A tryptophan in one of the target's helices was the most distinctive residue of the site, which also took in a second helix, strands and loops. The target was a cysteine-rich secretory protein family protein from Microbacterium sp. SA39, possibly a single domain of it, and the binder was a nanobody. Every structure and every change in binding described here was computed, not measured.

Target sequence: MLAEVARAHSQDMADKAYFSHTSLDGRSPWDRLEAAGYSDGSGENIAAGQSTAQSVMSSWMNSAGHKANILNCDSTTMGVGIGHGGPHGIYWTQMFGRS

Starting nanobody: QVQLVESGGGVVQAGGSLRLSCAASGSSSIIEEMAWYRQAPGNVRRLVAAIDTADGAPNYEDSVRGRFTISRDNAENTVSLQMNSLKPEDTAIYYCNVWWFNLNTYKLRHSWGQGTQVTVSS

Here is the predicted structure of the unmutated complex.
């Protein structure tokens, strides 16, 4: 579930050429998860341009805010999704939840 | 909570420049994304530029690429938007948007500024 929502956001960012947690229609990550039936999201990391998961993870772990999402012990589930296209060629979304 | 204070808006002639600034303040928070949005009369709010704190790679809407520069001051938790070669089409209310991790609730949150008016006259 989280991975499917993450993939959709990555592809939306690629398709519509933007890079933000907030979708162009105004929906937050929590709104997107709730629409898919998931109500306990805890975090989201996004990235654009990195061609490997290792590169993306390195970038996130070098940022205090993104690292906090990854190391959050309240999160019990995680999903990652990739989108292709757009100005950066590839987009990544990682979503976390508590249930 | 993260509170945002925007500044730097105003009226300028076409071809001119303005610099917007947004200072983020708050305790128990770690900033993850800082962005500028704008809303022209009769339109929806749209992303102008964003910068992710992971690697600082900026992202721009096509219509501003090459004219606007987003930058972040890590020491002051301030994001700026340098707007050059301004056009009447850039007239809008510009909003600061910040995503931040809440160290008390362990949940990612966001905040919006109140907006600052930019008017470009021909």
């Amino acid at each position: 579930m989280l991975a499917e929502v993450a993939r959709a956001h990555s592809q939306d960012m690629a398709d519509k050429a933007y890079f933000s947690h907030t979708s162009l229609d105004g929906r937050s990550p929590w709104d997107r998860l709730e629409a898919a039936g998931y109500s306990d999201g805890s975090g989201e990391n996004i990235a654009a341009g990195q061609s490997t998961a290792q590169s993306v993870m390195s970038s996130w772990m070098n940022s205090a805010g993104h690292k906090a999402n990854i190391l959050n012990c309240d999160s019990t589930t995680m999903g990652v999704g990739i989108g292709h296209g757009g100005p950066h060629g590839i987009y990544w979304t990682q979503m976390f939840g508590r249930s | 909570q993260v509170q945002l204070v925007e500044s730097g808006g105003g009226v300028v002639q076409a071809g001119g420049s303005l610099r917007l600034s947004c200072a983020a303040s708050g305790s128990s928070s770690i900033i993850e994304e800082m962005a500028w949005y704008r809303q022209a009369p009769g339109n929806v709010r749209r992303l102008v530029a964003a910068i992710d704190t992971a690697d600082g790679a900026p992202n721009y809407e096509d219509s501003v690429r090459g004219r606007f520069t987003i930058s972040r001051d890590n020491a002051e938790n301030t994001v700026s938007l340098q707007m050059n070669s301004l056009k009447p089409e850039d007239t809008a209310i510009y909003y600061c948007n910040v995503w931040w991790f809440n160290l008390n609730t362990y949940k990612l949150r966001h905040s919006w500024g109140q907006g600052t008016q930019v008017t470009v006259s021909s």

Residues are numbered sequentially along each chain, not by an antibody convention.

## Valine at 54

Carrying valine in place of Ala54, the binder formed a weaker predicted interaction than the starting design. This CDR2 alanine had rested against the target's Ser59, Trp60 and His66, and the candidate could not be placed reliably. A branched side chain may have fitted poorly there.

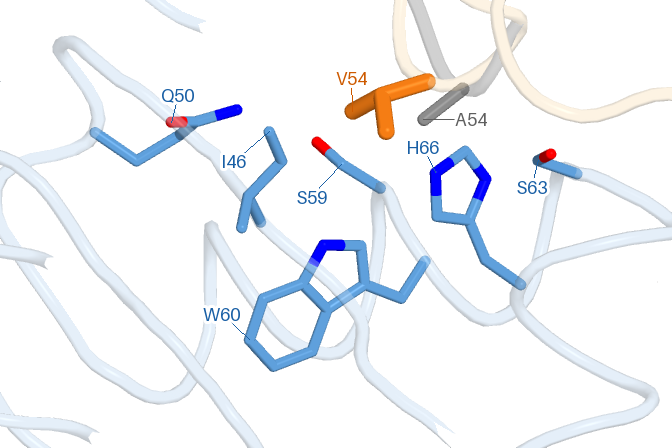
Valine in place of Ala54 near the target's Ser59, Trp60 and His66, with the old side chain gray, the new one orange and target residues blue. In every panel, a dashed line is a polar contact in that particular model; the text follows the consensus of the predictions, so the two can differ.

## Positions 32, 106 and 107

Consider aspartate in place of Glu32, glycine in place of Tyr106 and arginine in place of Lys107. Relative to the starting design, predicted affinity was lowered. Glu32, in CDR1, had hydrogen-bonded to the target's Asn69. In CDR3, the Tyr106 backbone had bonded to target Asn72, and Lys107 had lain against target Trp30 and Ser42. No dependable pose emerged, and no single mutation could be blamed.

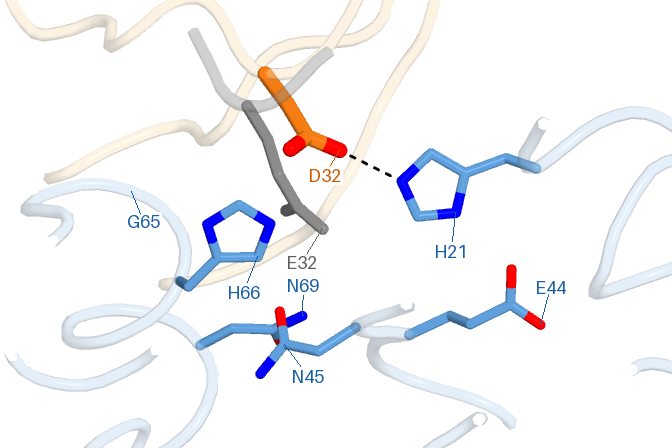
Aspartate in place of Glu32, near the target's His66 and Asn69.

## Arginine at 107

In our computational screen, arginine in place of Lys107, on its own, was predicted to weaken binding. The lysine had sat close to the target's Arg98, a like charge. Arginine kept that charge on a bulkier group, which may have been harder to accommodate, though the pose was too uncertain to tell.

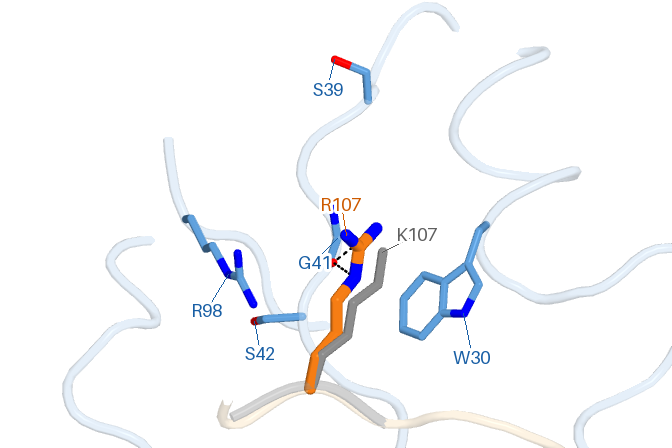
Arginine in place of Lys107, near the target's Trp30, Ser42 and Arg98.

## Lysine at 30

With lysine in place of Ile30 in CDR1, the binder's predicted affinity fell. The isoleucine had covered the target's Ala64 and Gly65, a helical patch with no charge to pair with a lysine. Lost nonpolar contact was a plausible cause, but the candidate's placement was unreliable.

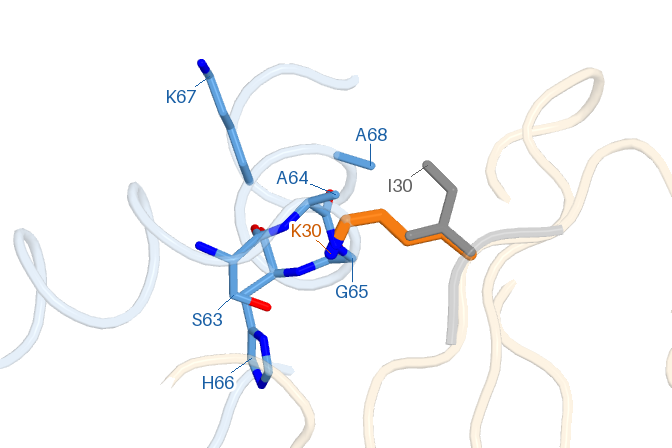
Lysine in place of Ile30, laid onto the earlier design's pose near the target's Ala64 and Gly65.

## Lysine at 54

Carrying lysine in place of Ala54, the binder was predicted to hold the target more weakly than the starting design. Again the model settled on no convincing arrangement. The alanine's neighbors on the target, Ser59, Trp60 and His66, offered no acidic partner and perhaps little room for so long a chain.

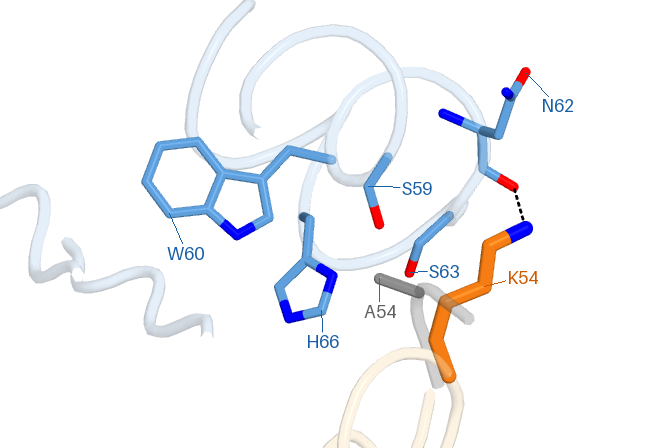
Lysine in place of Ala54, near the target's Ser59, Trp60 and His66.

## Phenylalanine at 106

Consider phenylalanine in place of Tyr106. Predicted affinity was neither appreciably raised nor lowered, so the starting design remained the best design so far. The backbone hydrogen bond to the target's Asn72 survived, joined by one to target Arg98 and by packing against target Asp74. The tyrosine's hydroxyl appeared dispensable.

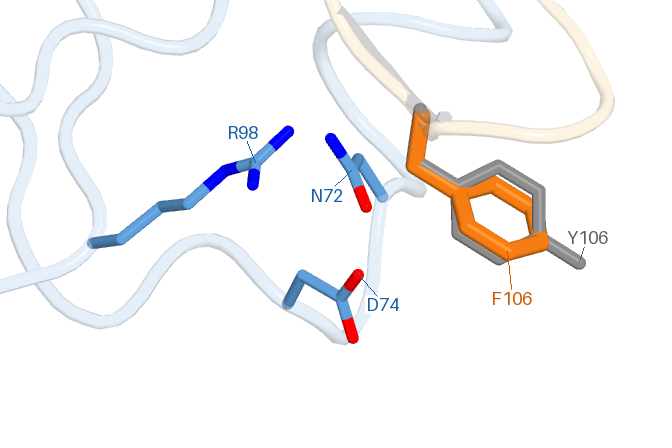
Phenylalanine in place of Tyr106, with the target's Asn72, Asp74 and Arg98.

## Aspartate at 53

In our computational screen, aspartate in place of Thr53 was predicted to strengthen binding. The CDR2 threonine had hydrogen-bonded to the target's Ser63. Aspartate kept that bond and also reached target His66 and the backbone of Gly65. A carboxylate probably suited this cluster of donors at the start of a helix, outweighing losses elsewhere, such as the bond from binder Trp99 to target Thr22. This candidate became the best design so far.

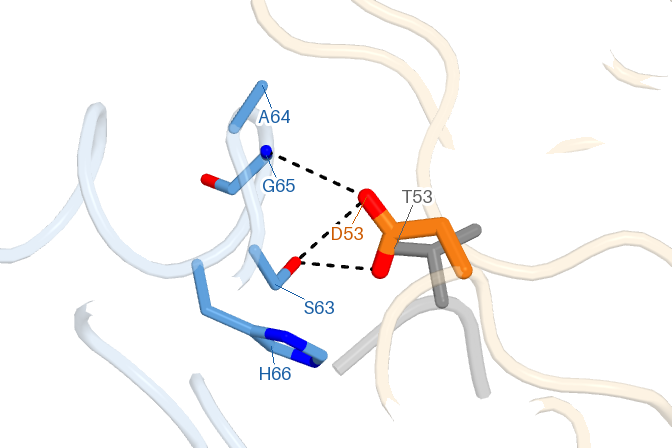
Aspartate in place of Thr53, with the target's Ser63, Gly65 and His66.

## Tyrosine at 101

With tyrosine in place of Phe101 in CDR3, predicted affinity fell sharply from that of the Asp53 design. The phenylalanine had lain across the target's Ala68, Asn69 and Asn72, and the candidate had no trustworthy pose. The added hydroxyl may have lacked room or a partner.

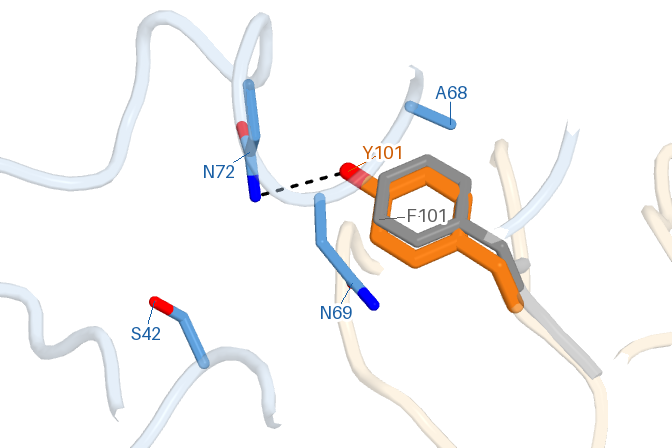
Tyrosine in place of Phe101, near the target's Ala68, Asn69 and Asn72.

## Asparagine at 54

Carrying asparagine in place of Ala54, the binder roughly matched the best design so far in predicted binding, and the mutation was not kept. With Asp53 next door, the alanine had only grazed the target. Asparagine hydrogen-bonded to target Ser59 and leaned on Ser63, perhaps repaying only the cost of shedding water. Since valine and lysine had been tried beside Thr53, either the side chain or the changed background could explain this tolerance.

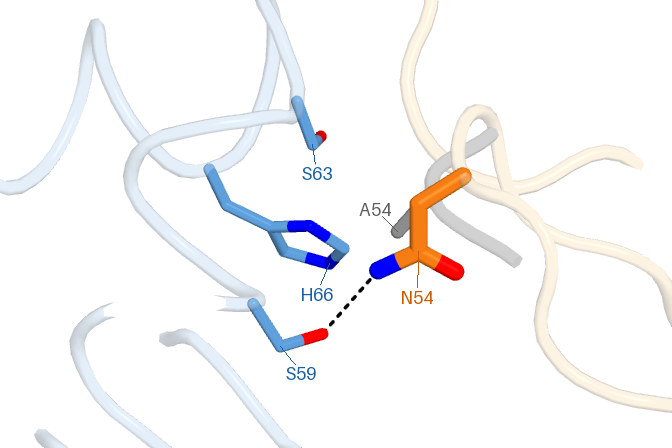
Asparagine in place of Ala54, with the target's Ser59, Ser63 and His66.

## Leucine at 101

Consider leucine in place of Phe101. Relative to the best design so far, predicted affinity was greatly lowered. Leucine kept the nonpolar character but lacked the flat face that had covered the target's Ala68, Asn69 and Asn72. Its pose was doubtful, but the result suggested that hydrophobicity alone was insufficient.

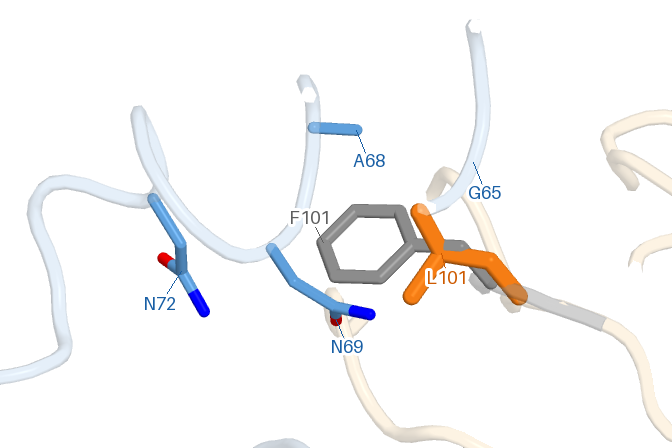
Leucine in place of Phe101, near the target's Ala68, Asn69 and Asn72.

## Asparagine at 32

In our computational screen, asparagine in place of Glu32 was predicted to weaken binding severely. The glutamate had hydrogen-bonded to the target's His21 and Asn69 while lying against Gly65 and His66. The complex could no longer be modelled with assurance. Asparagine is shorter and uncharged, and either difference could have mattered.

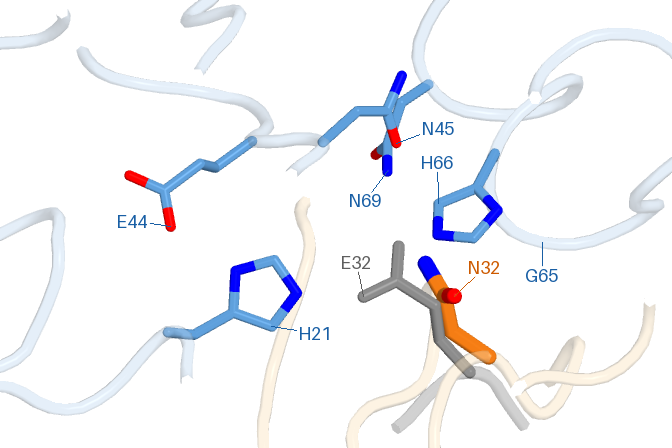
Asparagine in place of Glu32, near the target's His21, His66 and Asn69.

## Valine at 101

With valine in place of Phe101, predicted affinity fell steeply, and no firm pose was found. Valine was probably too short to span the target's Ala68, Asn69 and Asn72. Taken with tyrosine and leucine, this pointed to a surface matched to an unsubstituted aromatic ring.

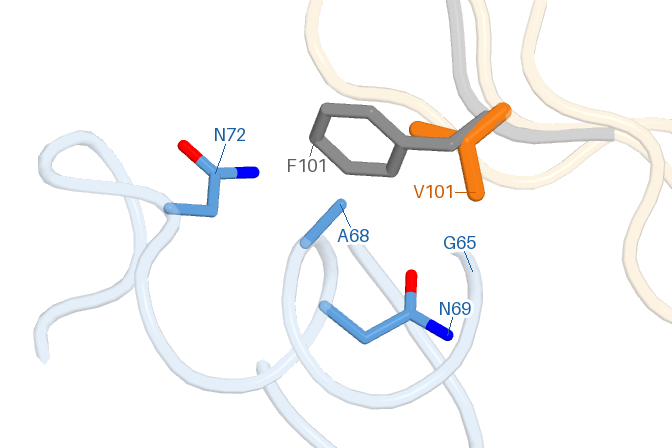
Valine in place of Phe101, near the target's Ala68, Asn69 and Asn72.

## Glutamate at 52

Carrying glutamate in place of Asp52, the binder formed a stronger predicted interaction than the best design so far. The CDR2 aspartate had hydrogen-bonded to the target's His66. Glutamate kept that bond and packed against target Phe19, Ile46 and His66, so its extra methylene seemingly filled space without sacrificing the acid. Binder Trp99 regained its bond to target Thr22, while binder Asp53 lost its bond to target Gly65. Glu52 was carried forward with Asp53.

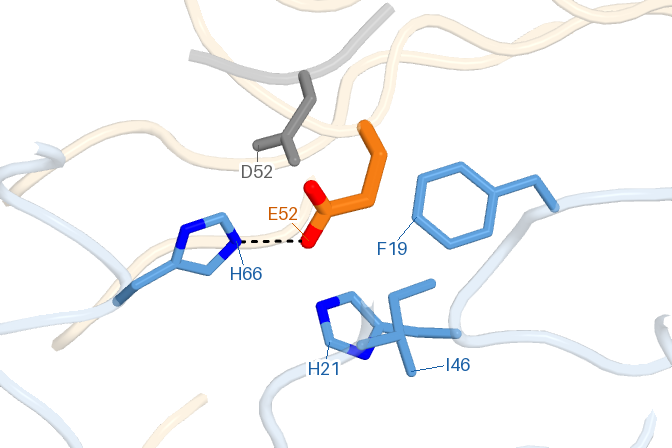
Glutamate in place of Asp52, with the target's Phe19, His21, Ile46 and His66.

## Positions 32, 53 and 101

Consider proline in place of Glu32, arginine in place of Asp53 and valine in place of Phe101. Predicted affinity was lowered drastically, and the pose was unresolved. Proline could not supply the glutamate's bond to target Asn69, and arginine reversed the charge beside target Ser63 and His66. Valine alone had already been very costly, however, so little could be concluded about the other mutations.

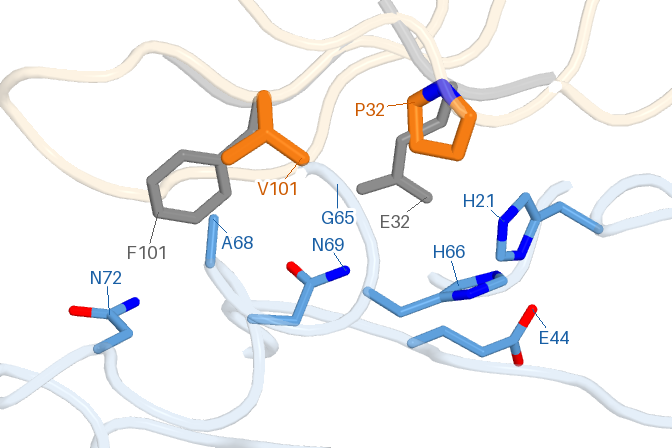
Proline in place of Glu32 and valine in place of Phe101, laid onto the earlier design's pose near the target's Gly65, Ala68 and Asn69.

## Positions 30, 101 and 106

In our computational screen, arginine in place of Ile30, aspartate in place of Phe101 and valine in place of Tyr106 were together predicted to weaken binding greatly. The original side chains had touched, respectively, the target's Ala64, its surface around Ala68, and its Asp74. The candidate lacked a credible pose. Losing the Phe101 ring was a likely contributor, though these mutations were not tested separately.

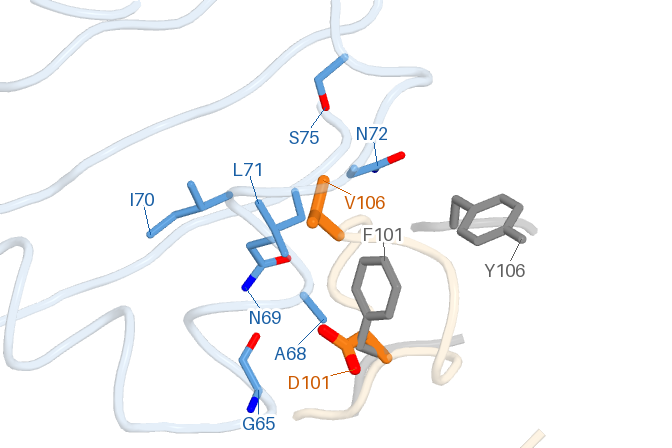
Valine in place of Tyr106 and aspartate in place of Phe101, laid onto the earlier design's pose near the target's Ala68, Asn69 and Asn72.

## Positions 105, 106 and 108

With alanine in place of Thr105, arginine in place of Tyr106 and asparagine in place of Leu108, all in CDR3, predicted affinity rose, and all were kept. Arg106 retained the backbone bond to the target's Asn72 and formed a salt bridge with target Asp74, which tyrosine had merely touched.

Leu108 had packed against the target's Trp30, Gly43 and Glu44. Asn108 preserved its backbone pairing with target Ser42 and added hydrogen bonds to target Asn69 and the Glu44 backbone, along with a backbone bond to Trp30. Positions 105 and 106 both lost their backbone bonds to target Arg98. Better polar pairing plausibly explained the gain, but no mutation could be credited alone.

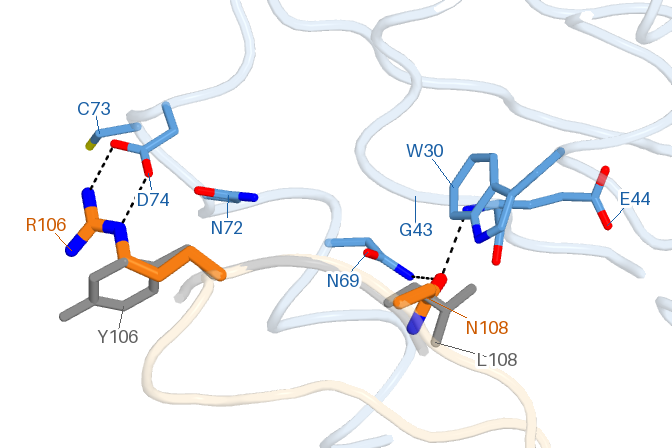
Asparagine in place of Leu108 and arginine in place of Tyr106, with the target's Trp30, Glu44, Asn69 and Asp74.

## What the predictions favored

The best design overall carried Glu52, Asp53, Ala105, Arg106 and Asn108. It was predicted to bind far better than the starting nanobody, with a confidently modelled interface.

Final nanobody: QVQLVESGGGVVQAGGSLRLSCAASGSSSIIEEMAWYRQAPGNVRRLVAAIEDADGAPNYEDSVRGRFTISRDNAENTVSLQMNSLKPEDTAIYYCNVWWFNLNARKNRHSWGQGTQVTVSS

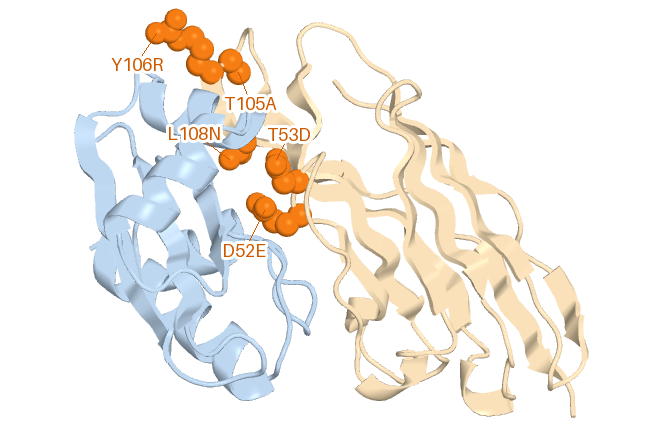
The final complex, with the target pale blue, the binder pale orange and side chains that differ from the start as orange spheres.

The predictions favored acids in CDR2 around the target's His66: glutamate at 52, long enough to reach target Phe19 and Ile46, and aspartate at 53, beside target Ser63. In CDR3 they favored phenylalanine at 101 over the target's helix and, as a set with Ala105, arginine at 106 facing target Asp74 and asparagine at 108 beside the target's strand. The binder's Glu33, Tyr37 and Trp99, never varied, held the target loop from Ser20 to Thr22.

The predictions argued most strongly against replacing the binder's Phe101, even conservatively, or exchanging its Glu32 for asparagine. They also disfavored lysine at binder position 30, arginine at 107, and valine or lysine at 54, where alanine sufficed.